# Editing a nanobody against Ursidibacter maritimus RecA

## The starting interface

The target was recombinase RecA from Ursidibacter maritimus, possibly a single domain of it, and the binder was a 120-residue nanobody. Nothing was tested at the bench: all structures and changes in binding are a model's predictions.

Target sequence: MKKFLTVFALTAGFSANVMAADFPKVCEEYFELAAEWLEKSGQQGEVQKAALDVIKQQFAEVPKDAQEEACKQALVEIKKALGK

Starting nanobody: EVQLVESGGGLVQAGGSLRLSCAASGFTSDKYSMYWYRQAPGKEREWVAAISYSGSTYYADSVKGRFTISRDNSKNTVYLQMNSLKPEDTAVYYCNVLDLGGDPIIRFYWGQGTQVTVSS

Predicted structure:
């Protein structure tokens, strides 16, 4: 059951923009771990992809230095949650 | 629950100043960054300024030197001081918060926006 579909109908157009974005390395690492976390919490497929696309779209609008700082902190928190 | 309330918008003549506020509540930690965005009628939303939880500030080129973002952690409030306003700055201004603490999946929260109108 895909619980979050209504928010994500708009993300299909944003996916192309996100694929073109060049994120800092620490952000790419966060996105990988976020996908793992979502999978472990029972979110998969379209819902997982849509959640990550929203996060990436928001980041793509800000300068890379701001992205990098935010992703460094997010990475610390998700590693703790995953036991890494 | 996180809630954001923007205020301080209004009508001002070109060359004037306004200070926007974004009051935030419902956070479980102080690890959040705040952003200002704006959207003019018929245009796409654009990022304006950011302040990280560590206090680093960032500005879009179109507002550098005119706008200043700041935060008062004792009030959980972020300000956008807008000086030397131009008609091109006319837009609805939105406060956006990135919560970096507590939840492994980072989340963005949006306010309802405040109208800024700069007349020539």
């Amino acid at each position: 059951m895909k619980k979050f579909l209504t928010v994500f109908a708009l993300t299909a157009g944003f996916s192309a923009n996100v694929m073109a974005a060049d994120f800092p390395k620490v952000c790419e690492e966060y996105f990988e771990l976020a996908a793992e976390w979502l999978e472990k919490s029972g979110q998969q497929g379209e819902v997982q992809k849509a959640a990550l696309d929203v996060i990436k779209q928001q980041f793509a609008e800000v300068p890379k230095d701001a992205q990098e700082e935010a992703c460094k902190q997010a990475l610390v928190e998700i590693k703790k949650a995953l036991g890494k | 629950e996180v809630q954001l309330v923007e205020s301080g918008g209004g009508l001002v003549q070109a060359g004037g100043s306004l200070r926007l506020s974004c009051a935030a509540s419902g956070f479980t930690s102080d690890k959040y960054s705040m952003y200002w965005y704006r959207q003019a009628p018929g245009k796409e939303r654009e990022w304006v300024a950011a302040i990280s939880y560590s206090g680093s500030t960032y500005y879009a080129d179109s507002v550098k030197g005119r706008f200043t973002i700041s935060r008062d952690n004792s009030k959980n409030t972020v300000y956008l001081q807008m000086n030397s306003l131009k008609p091109e700055d006319t837009a609805v201004y939105y406060c956006n918060v990135l919560d970096l603490g507590g939840d492994p999946i980072i989340r963005f929260y949006w306010g309802q926006g405040t109208q800024v109108t700069v007349s020539s």

Residues are numbered sequentially along each chain, not by an antibody scheme.

The nanobody sat on a mostly helical surface. Its CDR3 laid Leu98, Leu100, Pro104, Ile105, Ile106 and Phe108 against a largely nonpolar patch that included target Tyr30, Trp37, Ile55, Phe59 and Ala74. From CDR2, Ser52, Ser54 and Tyr58 hydrogen-bonded to target Glu69. Binder Lys31 formed a salt bridge with target Glu77, and framework Arg45 formed another with target Glu61. This design was the current lead until a variant outperformed it.

## CDR3 and the flanking loops

Trial 1 combined Tyr35Phe, Leu100Phe and Ile105Phe, and predicted binding was much weaker. Originally, Tyr35 touched target Val62, Leu100 lay on Gln73 and Ala74, and Ile105 met Ala34, Trp37 and Leu38. The variant could not be placed reliably. Two rigid rings may have crowded CDR3, but no single edit could be blamed.

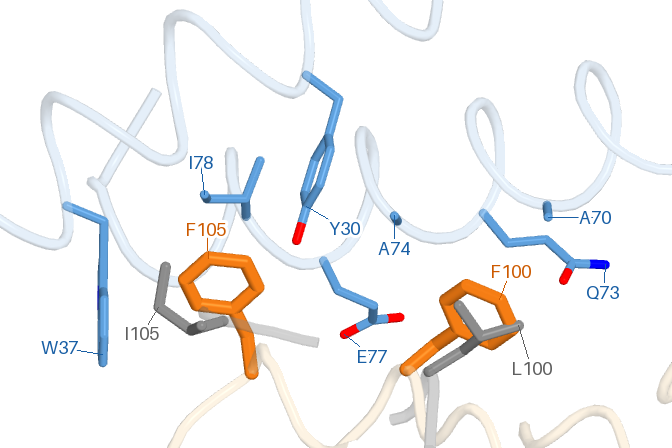
Ile105Phe and Leu100Phe near target Trp37, Gln73 and Ala74, with old side chains in gray, new ones in orange and target residues in blue. Only one of the repeated predictions is pictured each time, with dashes for its possible hydrogen bonds; a bond that most other predictions lack is treated as absent in the text.

In trial 2, Tyr53Trp, Leu100Phe and Phe108Lys together were expected to reduce affinity. Trp53 still lay against target Gln73 but lacked the tyrosine's hydrogen bond, and Phe100 traded Gln73 for Ala70. Lys108 reached Ile55 and Gln58 but gave up Phe59, plausibly a poor exchange of an aromatic ring for a charge. The framework's contacts with target Glu61 also disappeared.

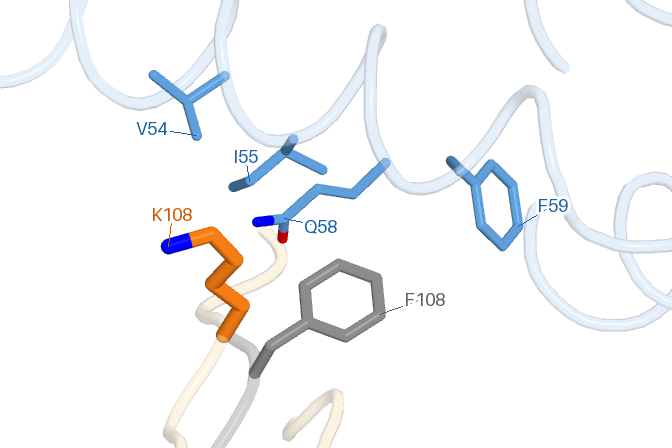
Phe108Lys beside target Val54, Ile55, Gln58 and Phe59.

Trial 3 paired Ser54Thr with Pro104Ser, giving far weaker predicted binding. Ser54 had hydrogen-bonded to target Glu69, while Pro104 had rested on Trp37, Ile78 and Ala81 and bonded to Tyr30 through its backbone. With no dependable pose, it was unclear whether the branched threonine or the polar, more flexible serine was responsible.

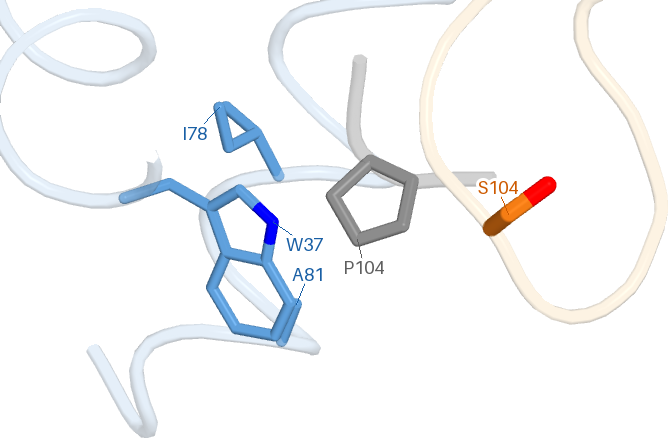
Pro104Ser laid onto the earlier design's pose, near target Trp37, Ile78 and Ala81.

Tyr53Arg, Tyr58Lys and Ile106Phe made up trial 4, and predicted binding weakened. Tyr53 had engaged target Gln73, Tyr58 had covered Asp65 and Ala66, and Ile106 had nestled among Tyr30, Ile55, Phe59 and Ala74. The variant's position was uncertain. Positive charges might seem suited to the acidic surface near CDR2, but perhaps could not replace the tyrosines' packing.

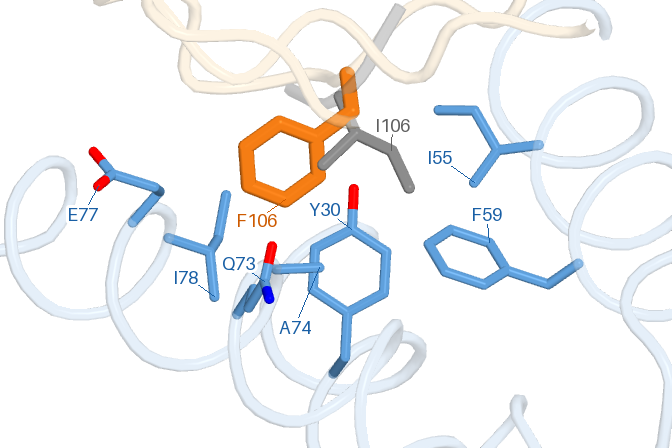
Ile106Phe among target Tyr30, Ile55, Phe59 and Ala74.

Trial 5 tested Leu100Pro alone, an edit expected to reduce affinity. Leucine had covered target Gln73 and Ala74, and the proline variant had no convincing placement. Proline is shorter and restricts the backbone, so it may have both removed packing and distorted CDR3.

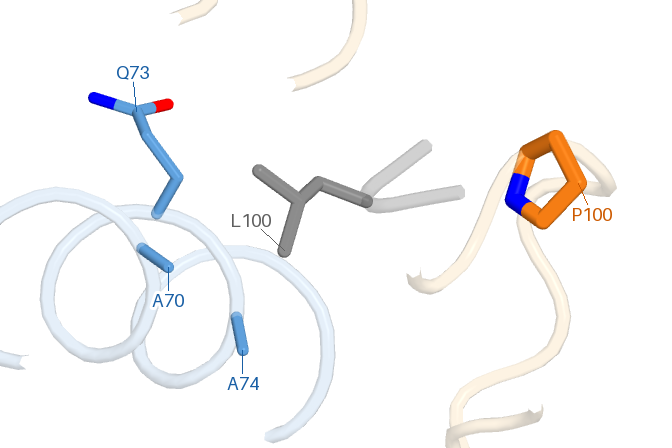
Leu100Pro laid onto the earlier design's pose, by target Ala70, Gln73 and Ala74.

With Tyr35Trp, Tyr53His and Phe108Ile in trial 6, predicted binding fell sharply. The original rings had touched target Val62, Gln73 and the Gln58–Phe59 pair, respectively. No trustworthy pose emerged to show which change in size or shape mattered.

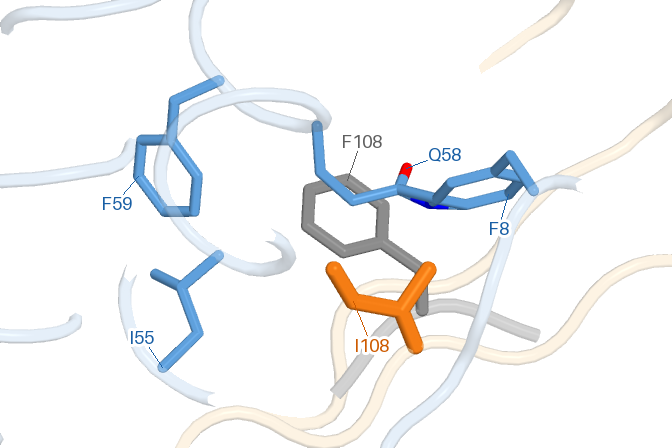
Phe108Ile near target Ile55, Gln58 and Phe59.

Trial 7 introduced Gly102Lys, and predicted binding was weaker. The glycine had only grazed target Glu77, and the lysine made no lasting contact, so no salt bridge was gained. The contacts did not explain the loss.

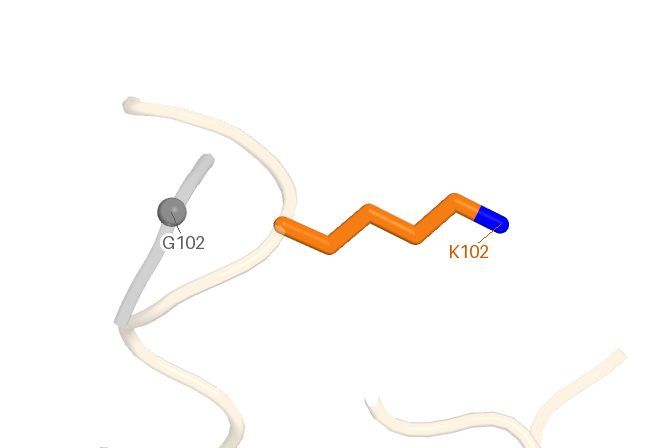
Gly102Lys, with no target residue close enough to be drawn.

## Around target Gln58, Phe59 and Val62

Trial 8 brought together Tyr35Gln and Leu98Phe, which were expected to enhance affinity. Gln35 kept the contact with target Val62. Where Leu98 had touched only Phe59, Phe98 spread across Gln58, Phe59 and Val62, suggesting that a broad ring filled this surface better. Binder Lys31 exchanged its salt bridge to Glu77 for packing on Gln73. The two edits were not separated, and both entered the current lead.

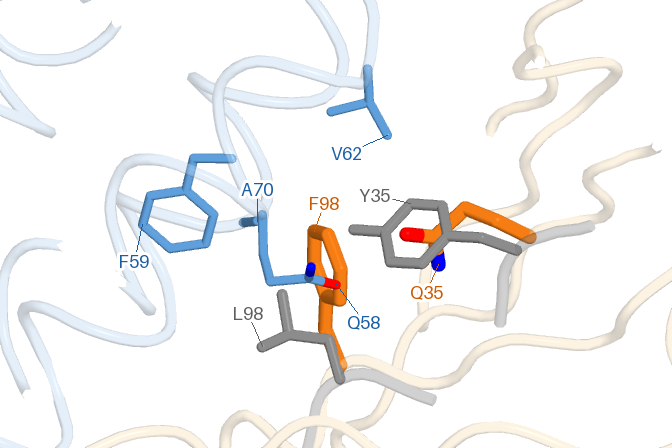
Leu98Phe and Tyr35Gln with target Gln58, Phe59, Val62 and Ala70.

In trial 9, Tyr53Thr and Phe108Thr left predicted binding much weaker than the current lead's. Thr53 moved from target Gln73 to hydrogen-bond with Glu69. Phe108 had spanned Ile55, Gln58 and Phe59, but Thr108 reached only Ile55. The nanobody shifted, and its Tyr58 lost the bond to Glu69. New polar contacts apparently did not make up for the lost aromatic packing.

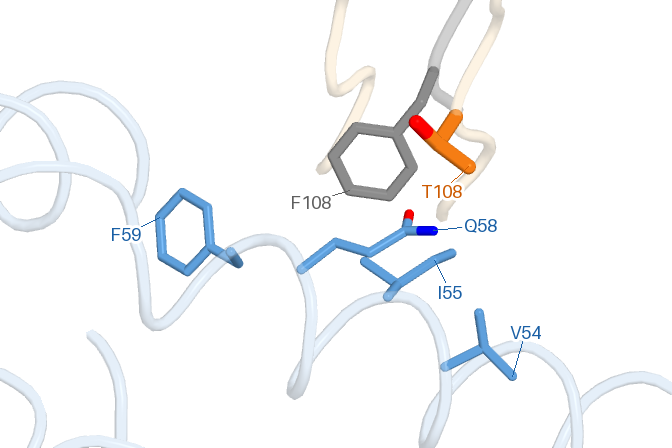
Phe108Thr beside target Val54, Ile55, Gln58 and Phe59.

## The CDR3 tip and target Trp37

Trial 10 made the edits Gly102Asp, Pro104Gly and Ile105Met, and predicted binding was stronger. Asp102 merely brushed target Glu77 and Ala81. Gly104 gave up proline's packing but kept the backbone bond to Tyr30, while Met105 retained Ala34, Trp37 and Leu38. Nearby, binder Asp103 gained contact with Trp37, and Leu100 with Ala74 and Glu77, although a few contacts elsewhere were lost. A more flexible tip may have settled better, but credit could not be divided. All three edits were carried into the current lead.

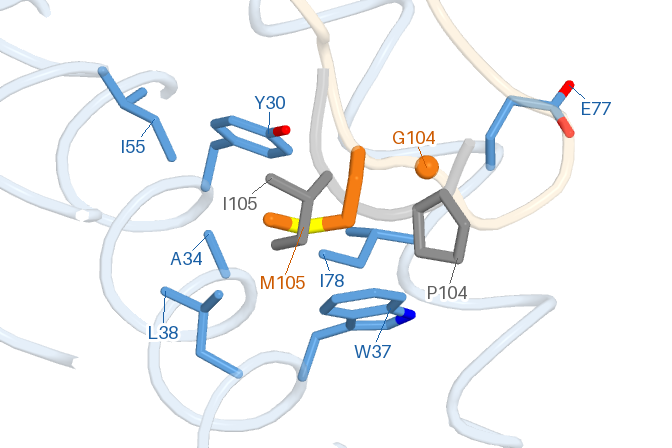
Ile105Met and Pro104Gly near target Tyr30, Ala34, Trp37 and Leu38.

Tyr53Leu, Gly104Trp and Phe108Met followed in trial 11, and were expected to reduce affinity greatly. Leu53 stayed on target Gln73. Trp104 covered Trp37, Glu77, Ile78 and Ala81 but lost the backbone bond to Tyr30, and Met108 kept only Gln58. The pose moved, so the added bulk may have displaced the loop it was part of.

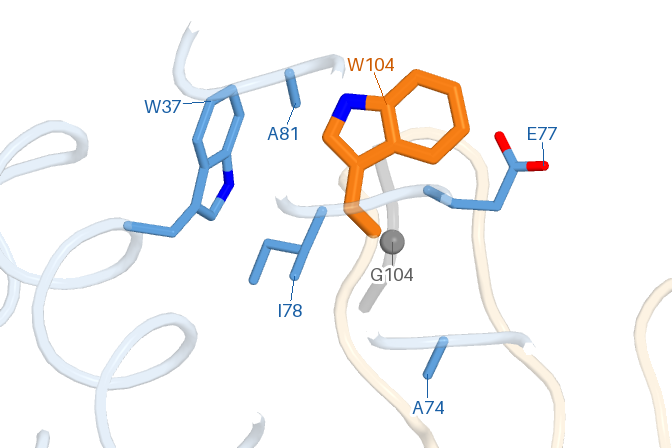
Gly104Trp against target Trp37, Glu77, Ile78 and Ala81.

## The sides of CDR3 and the CDR2 edge

Trial 12 restored a starting residue with Phe98Leu, and predicted binding became far weaker. The ring had lain on target Gln58 and Phe59, whereas leucine touched Phe59 and Ala70, and the nanobody changed position. This single edit showed that the model favored phenylalanine here, probably for its wider flat surface.

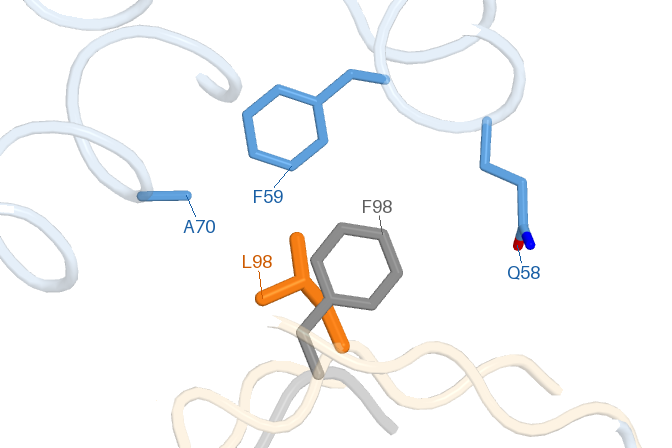
Phe98Leu with target Gln58, Phe59 and Ala70.

Leu100Thr, in trial 13, was expected to reduce affinity. Threonine kept target Ala74 and Glu77 and replaced packing on Gln73 with a hydrogen bond, while binder Ser56 lost its bond to Glu69. As with proline, a shorter side chain may have covered this helix less well than leucine.

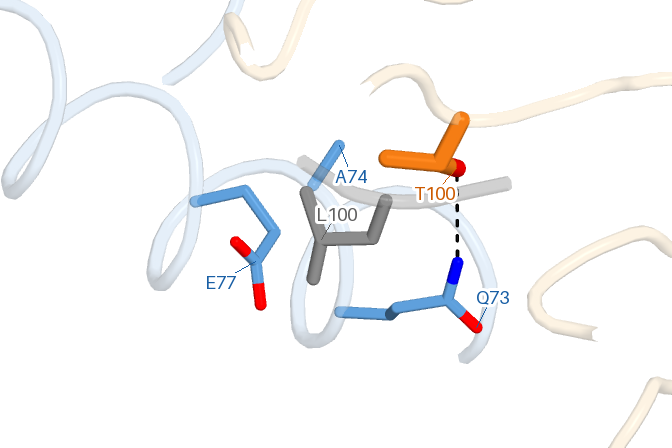
Leu100Thr along target Gln73, Ala74 and Glu77.

Trial 14 combined Ser56Phe, Gly101Ser and Ile106Leu, and predicted binding dropped steeply. In the current lead, Ser56 hydrogen-bonded to target Glu69, Gly101 skimmed Glu77, and Ile106 lay on Phe59 and Ala74 with its backbone bonded to Tyr30. The variant's placement was unresolved. Phenylalanine could not supply serine's hydroxyl, although either CDR3 edit might also have contributed.

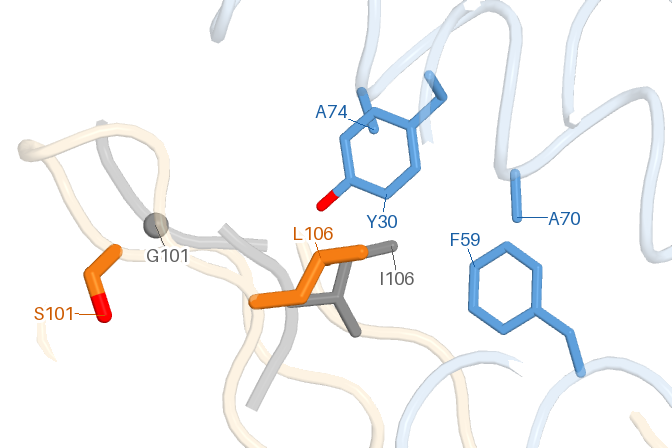
Ile106Leu and Gly101Ser laid onto the earlier design's pose, with target Tyr30, Phe59, Ala70 and Ala74.

For Tyr58Val in trial 15, predicted binding was much weaker. Tyrosine had both covered target Asp65 and Ala66 and hydrogen-bonded to Glu69. No reliable pose was found with valine, which has neither the reach nor the hydroxyl for that double role.

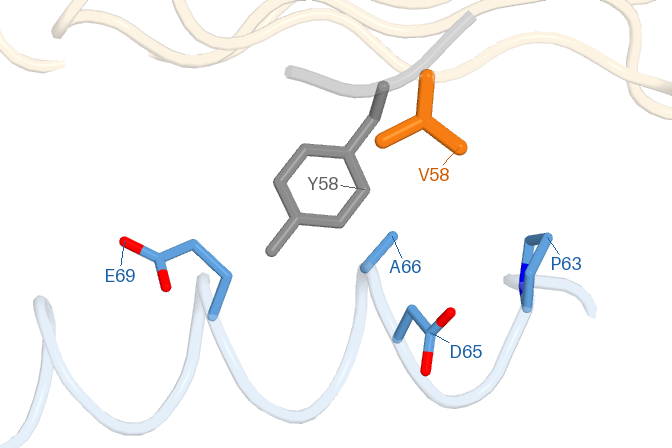
Tyr58Val near target Pro63, Asp65, Ala66 and Glu69.

Trial 16 tested Ile106Tyr, which was expected to enhance affinity. Tyr106 kept target Phe59 and Ala74 and added packing on Tyr30 and Ala70. The backbone bond to Tyr30 gave way to a hydrogen bond with the backbone of Ala70. The ring probably filled the hollow while its hydroxyl found a partner, something the phenylalanine in trial 4 could not have done. The edit was kept.

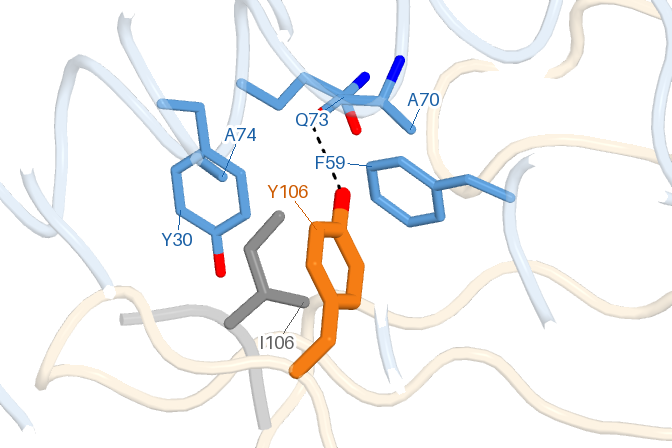
Ile106Tyr among target Tyr30, Phe59, Ala70, Gln73 and Ala74.

## What this target wants

The best design overall came from trial 16 and carried Tyr35Gln, Leu98Phe, Gly102Asp, Pro104Gly, Ile105Met and Ile106Tyr. Its interface was modelled with confidence, and its predicted binding was far stronger than the starting design's.

Final nanobody: EVQLVESGGGLVQAGGSLRLSCAASGFTSDKYSMQWYRQAPGKEREWVAAISYSGSTYYADSVKGRFTISRDNSKNTVYLQMNSLKPEDTAVYYCNVFDLGDDGMYRFYWGQGTQVTVSS

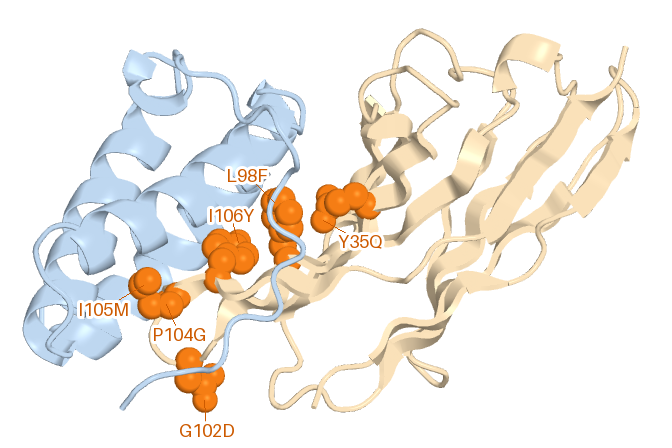
The final complex, with the target in pale blue, the binder in pale orange and side chains that differ from the start as orange spheres.

The predictions favor aromatic CDR3 side chains around target Phe59, namely Phe98 and Tyr106, together with leucine at binder position 100 and Tyr58 beside target Glu69. Single edits support each of these choices.

With less certainty, they favor keeping binder Phe108 and Tyr53, which were only ever replaced together or alongside other edits, and the serines at 52, 54 and 56 that bond to target Glu69. At the CDR3 tip, they favor Gly104 bonded to target Tyr30 and a flexible nonpolar Met105 against Trp37. Asp102 accompanied those edits but ended up near the like charge of target Glu77, so its own value is uncertain.

The predictions argue against shrinking binder positions 58, 98 or 100, placing lysine at 102, or exchanging broad packing for a small polar side chain, even when it gains a hydrogen bond.